The target is an XRE family transcriptional regulator from Lachnospiraceae. Its site is mostly helical, with a hydrophobic patch, a run of acidic residues and a few positive charges.

Target sequence: MKNRILKIRKDNKLTQDAFAERLNLSKNFVWMLEKGERIASDRTIADICREFSVNERWIRTGEGEMYKEIEDEVAEVVSELLEESNPFYDLIIGIMETYQGLDSKSQELLKNSAQRLLDNLKKRD

Starting nanobody: EVQLVESGGGLVQAGGSLRLFCAASGFAFSDHIMAWLRQAPGKRREWVALITSSGKAFYADSVKDRFTISRDNAKNTVSLQMNSLKPEDTAIYFCARLYAIIFELWGQGTQVTVSS

All structures and binding effects here are predicted by computation, and none is measured in an experiment. Residues are numbered sequentially along each chain, without an antibody numbering scheme.

The nanobody starts with all three binding loops engaged. CDR1 meets target Glu56, Arg57 and Glu71, CDR2 lies along target Glu71 to Ser79, and CDR3 reaches hydrophobic target residues such as Val78, Met96 and Leu118. Each trial alters the parent, meaning the best design so far.

What happens when A100G and E104D shorten two CDR3 residues? Predicted affinity falls. Binder Ala100 rests against target Ala114 and Gln115, whereas glycine, lacking a methyl group, only grazes the surface. Binder Asp104 keeps the salt bridge to target Lys111, but CDR2 loses hydrogen bonds to target Asp72, so the cost may extend beyond the altered loop.

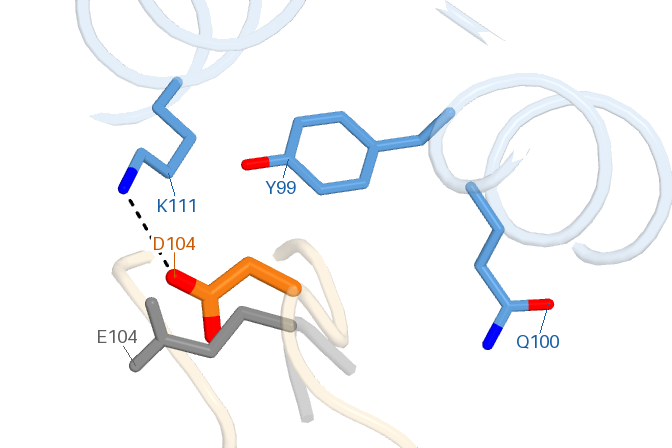
E104D near target Tyr99, Gln100 and Lys111, with the old side chain gray, the new one orange and target residues blue. The close-ups each come from a single predicted structure, whose polar contacts are dashed; a bond that most other predictions lack is treated as absent in the text.

How does the design fare with I33H in CDR1 and T52N and S54K in CDR2? It is predicted to bind far worse. In the parent, Ile33 touches target Glu71, while binder Thr52 and Ser54 hydrogen-bond to target Asp72. Small hydroxyl groups plausibly suit that carboxylate, but the variant cannot be placed reliably, so its contacts are unknown.

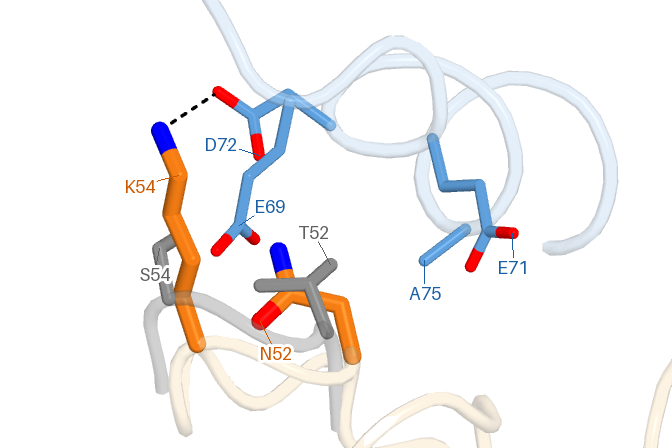
T52N and S54K with target Glu69, Glu71, Asp72 and Ala75.

What if CDR2 takes L50I, S53D and S54G? The modelled interaction gets weaker. Binder Ser53 hydrogen-bonds to target Asn55 and Glu71; aspartate gives up those bonds and puts a negative charge near target Asp72, probably repelling it. Binder Gly54 loses the serine's bond to that same residue, and Ile50 keeps contact with target Val78 but not Ser79.

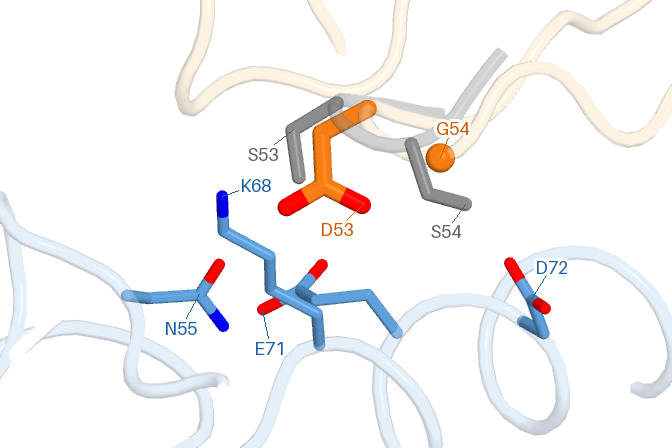
S53D and S54G beside target Asn55, Lys68, Glu71 and Asp72.

What comes of exchanging hydrophobic side chains in CDR3 through I101M and F103L? The pair is disfavored by the calculation. Binder Ile101 contacts target Val78, Ala114, Leu117 and Leu118, of which methionine retains only Val78. Binder Leu103 preserves the backbone bond to target Gln100 and the packing against Met96, but loses Leu82. Shape appears to matter here as well as hydrophobicity.

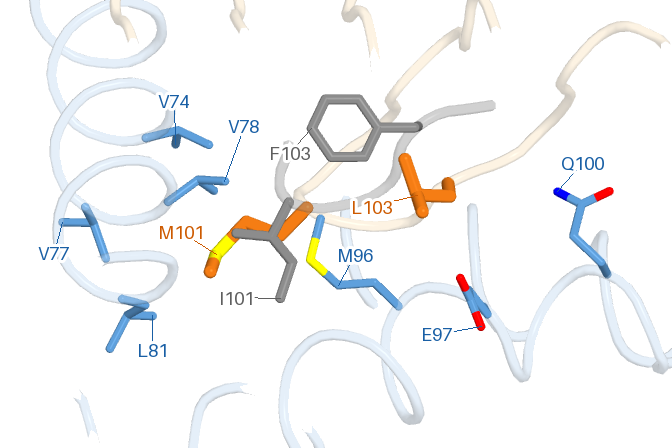
I101M and F103L among target Val78, Leu81, Met96 and Gln100.

Where do D31G in CDR1, Y59A in CDR2 and I101L in CDR3 lead? Predicted affinity rises, and this design becomes the parent. Binder Gly31 gives up the aspartate's packing and its bond to the backbone of target Arg57, but removes a negative charge beside target Glu56, which now hydrogen-bonds to binder Ser30. Binder Leu101 keeps target Val78 and Leu118 while trading Ala114 and Leu117 for Leu81. Binder position 59 makes little contact either way. Reduced repulsion and altered packing could both contribute.

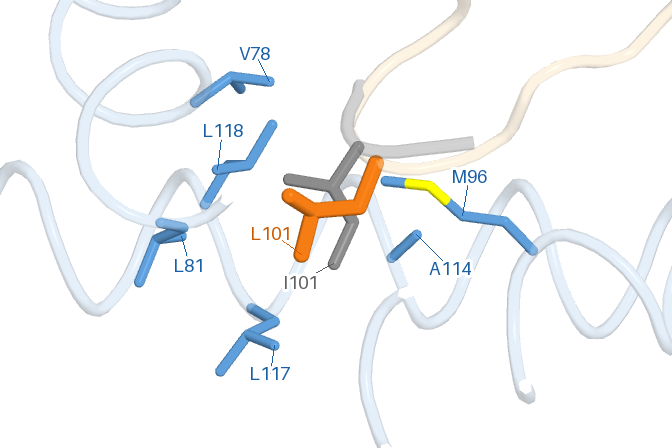
I101L surrounded by target Val78, Leu81, Ala114, Leu117 and Leu118.

How does this parent respond to H32S, F58Y and L101F, one in each loop? They are predicted to diminish binding greatly. Binder His32 packs against and hydrogen-bonds to target Arg57, which serine scarcely reaches. Binder Phe101 leaves target Val78, Leu81 and Leu118 for Ile95, Ala114 and Leu117, suggesting that the ring cannot sit where leucine does. Binder Tyr58 touches the same residues as phenylalanine.

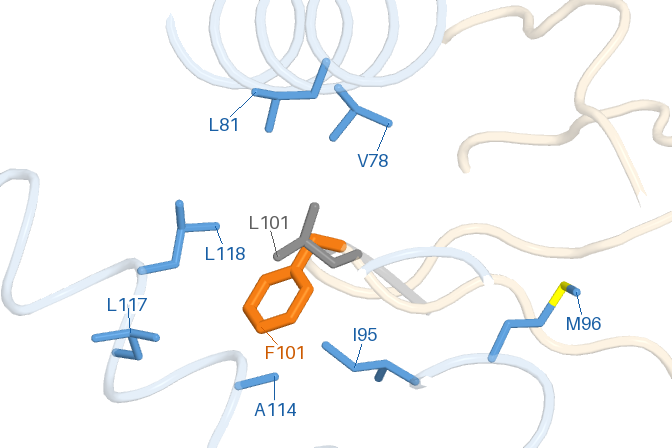
L101F with target Val78, Leu81, Ile95, Ala114, Leu117 and Leu118.

What follows from I33D in CDR1 with L50F and S54A in CDR2? Predicted affinity falls sharply, and no dependable pose emerges. The parent offers possible reasons: binder Asp33 would bring a negative charge toward target Glu71, and binder Ala54 lacks the hydroxyl that bonds to target Asp72.

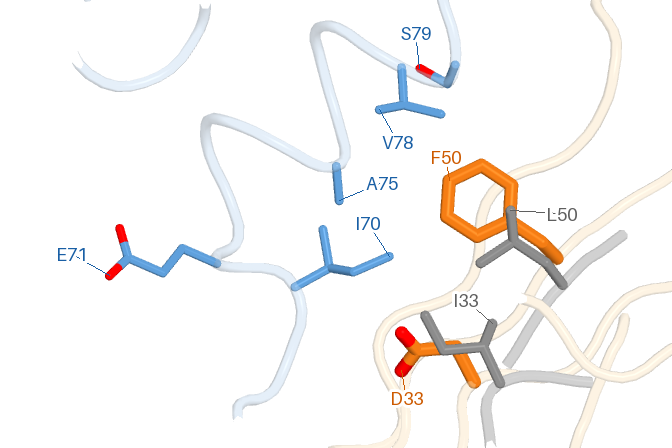
L50F and I33D near target Glu71, Ala75, Val78 and Ser79.

And if L50F and F58L swap a leucine and a phenylalanine within CDR2? The calculation strongly disfavors the swap, leaving the binding geometry uncertain. The parent's Phe58 covers target Ala75, Glu76 and Ser79, while its Leu50 only brushes target Ala75 and Val78. Leucine may cover that helix less well, and light contact at binder position 50 need not mean room for a ring.

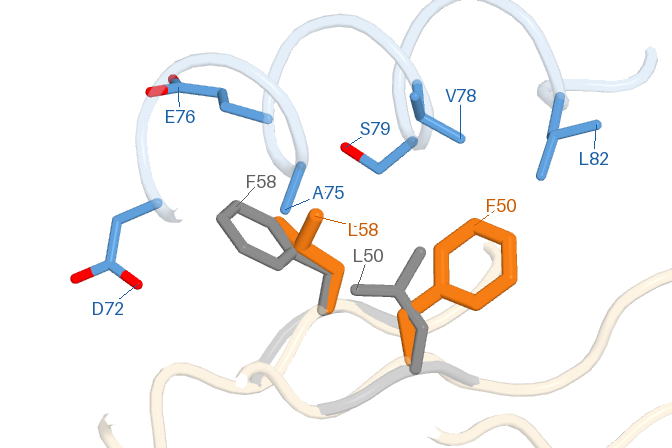
F58L and L50F, with the variant overlaid on the parent's pose, near target Ala75, Glu76, Val78 and Ser79.

What do T52G in CDR2 and Y99D in CDR3 do together? The modelled interaction gets much weaker. Binder Gly52 loses the threonine's hydrogen bond to target Asp72. Binder Asp99 forms salt bridges with target Arg57 and Lys111, but the tyrosine it replaces spreads across both of those and target Glu63, Gly64 and Gln115. The new charge pairs apparently do not repay the combined losses.

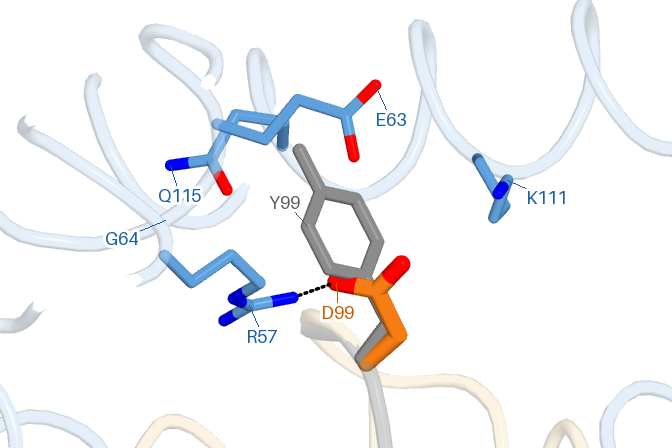
Y99D among target Arg57, Glu63, Gly64, Lys111 and Gln115.

How about replacing two leucines, with L50Y in CDR2 and L98D in CDR3? This variant is predicted to bind much worse. Both leucines touch the target only lightly. Binder Tyr50 now leans on target Val78, while binder Asp98 finds no steady partner, which could be costly if its charge is shielded from water. CDR1 also loses hydrogen bonds to target Glu56 and Arg57.

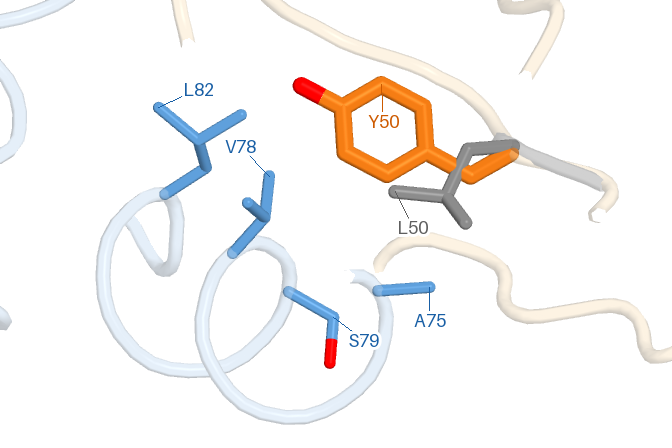
L50Y, with the parent overlaid on the variant's pose, beside target Ala75, Val78, Ser79 and Leu82.

What is the effect of a modest substitution in each loop, G31S, F58Y and E104D? Predicted affinity drops steeply. Binder Glu104 bridges to both target Arg57 and Lys111, and the shorter aspartate keeps only the Lys111 bridge. Binder Ser31 makes no lasting contact, and its neighbors Ser30 and His32 lose their bonds to the target. Binder Tyr58 packs as before, so its contacts do not explain the result.

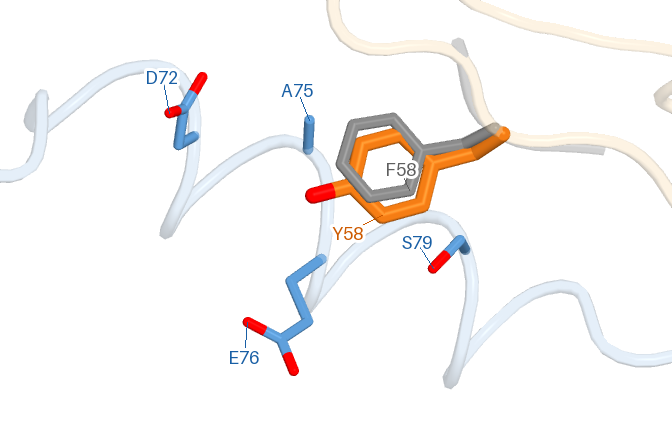
F58Y alongside target Asp72, Ala75, Glu76 and Ser79.

What if F58Y and E104D come with L101F instead? The combination is predicted to diminish binding. Binder Phe101 touches target Leu117 and Leu118 but loses Val78 and Leu81, and binder Asp104 again misses target Arg57. The decline is smaller than in the preceding trial, suggesting that G31S costs more than L101F in this background.

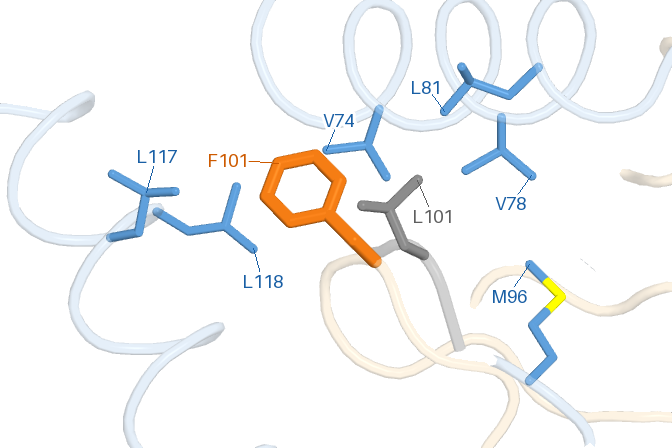
L101F near target Val78, Leu81, Leu117 and Leu118.

What happens with I33K in CDR1 and A100Y in CDR3? They are predicted to boost binding greatly, and both pass into the new parent. Binder Tyr100 keeps the alanine's contacts with target Ala114 and Leu118, extends to Gly64, Val74 and Gln115, and hydrogen-bonds to Glu65 and Gln115. A ring tipped with a hydroxyl seems well matched to this mixed hydrophobic and polar surface. Binder Lys33 lies against target Glu71 as isoleucine does, and its charge may help, although no salt bridge appears. Neither substitution is tested alone, so the credit belongs to the pair.

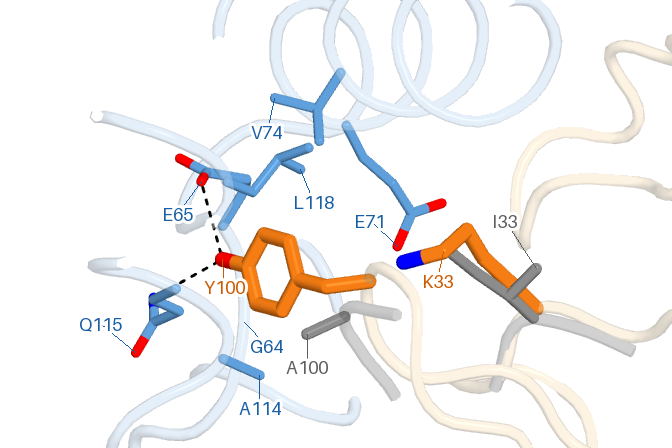
A100Y and I33K with target Gly64, Glu65, Glu71, Val74, Ala114, Gln115 and Leu118.

How does the reversal K33I fare alongside K56R in CDR2 and Y99Q in CDR3? It is heavily disfavored by the calculation. Binder Arg56 adds salt bridges to target Asp72 and Glu76, and binder Ile33 touches target Glu71 and Val74. However, binder Gln99 retains only target Lys111, losing the tyrosine's broad packing and its bond to the backbone of target Gly64. That loss, perhaps with the missing charge at binder position 33, may outweigh the gains.

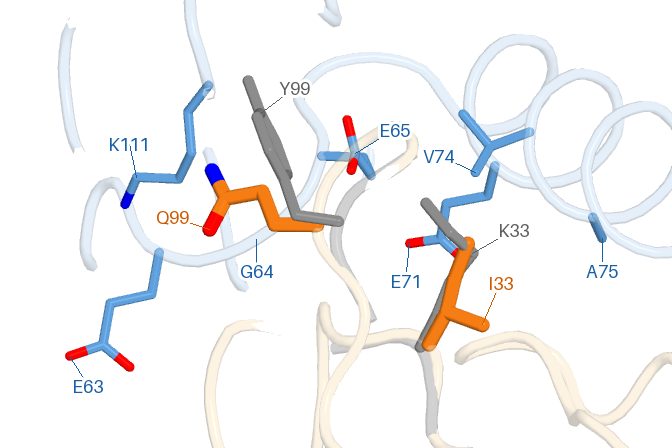
Y99Q and K33I near target Glu63, Gly64, Glu71, Val74 and Lys111.

What results when CDR2 receives T52N, S53Y and F58Y? The modelled interaction becomes far weaker, with no trustworthy placement of the nanobody. The parent's Thr52 and Ser53 hydrogen-bond to target Asp72, Asn55 and Glu71 between them, and larger side chains may not fit this close arrangement.

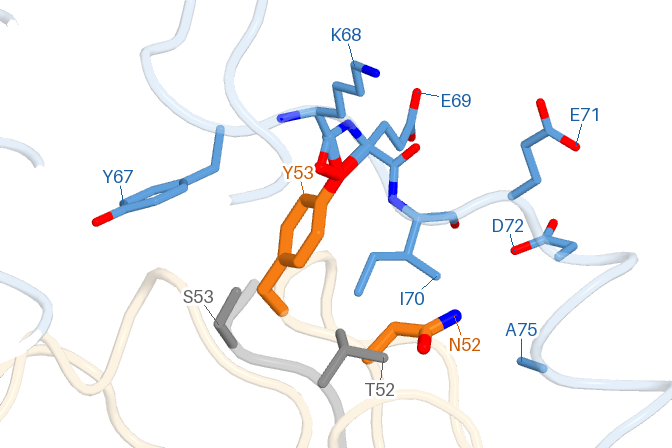
S53Y and T52N beside target Lys68, Glu71, Asp72 and Ala75.

What about G31E in CDR1 with T52H and K56N in CDR2? Predicted affinity falls a long way, and the pose is too uncertain to interpret. Judging from the parent, binder Glu31 would return a negative charge near target Glu56, while the other substitutions replace a hydroxyl and a positive side chain that both meet target Asp72.

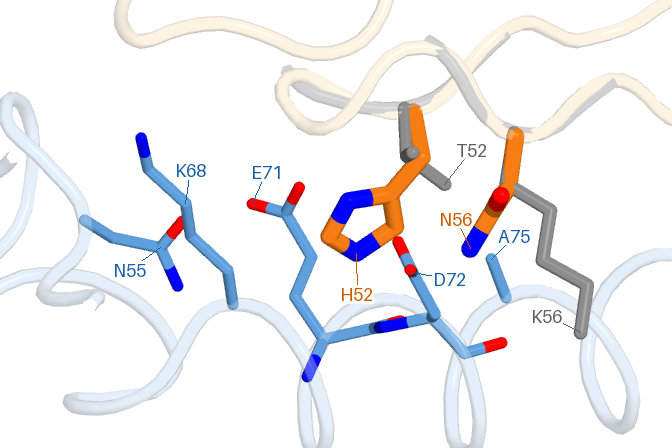
T52H and K56N, with the variant overlaid on the parent's pose, near target Asn55, Lys68, Glu71, Asp72 and Ala75.

The best design overall carries D31G, I33K, Y59A, A100Y and I101L. It has a confidently modelled interface and is predicted to bind far better than the starting nanobody.

Final sequence: EVQLVESGGGLVQAGGSLRLFCAASGFAFSGHKMAWLRQAPGKRREWVALITSSGKAFAADSVKDRFTISRDNAKNTVSLQMNSLKPEDTAIYFCARLYYLIFELWGQGTQVTVSS

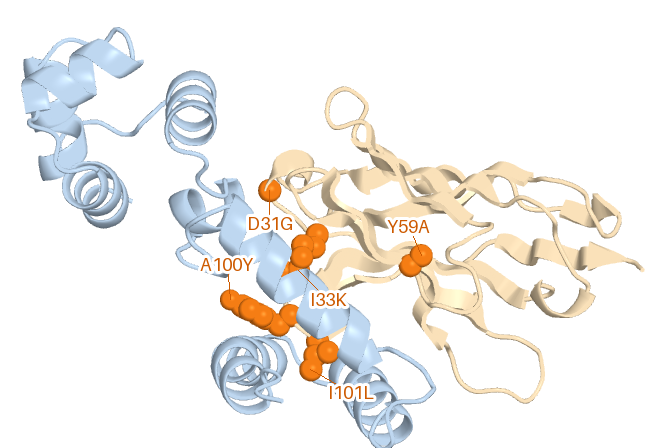
The whole final complex, with the target pale blue, the binder pale orange and side chains that differ from the start as orange spheres.

Because substitutions always come in groups, preferences at single positions are inferences. In the binder's CDR3, the predictions favor tyrosines at 99 and 100 for broad packing and hydrogen bonds, Leu101, Ile102 and Phe103 against the hydrophobic patch, and Glu104, long enough to reach both target Arg57 and Lys111. Binder framework residues Trp47 and Trp106 add packing but are untested.

Along the target's acidic stretch, the predictions favor small hydroxyl side chains at binder positions 52 to 54 and lysines at 33 and 56, supported by the binder's Gly31, His32, Leu50 and Phe58. They disfavor designs with acidic residues at binder positions 31, 33, 53 or 98, added bulk at 52 to 54, or rings at 50 or 101, as well as designs that give up binder Tyr99, even when new salt bridges appear.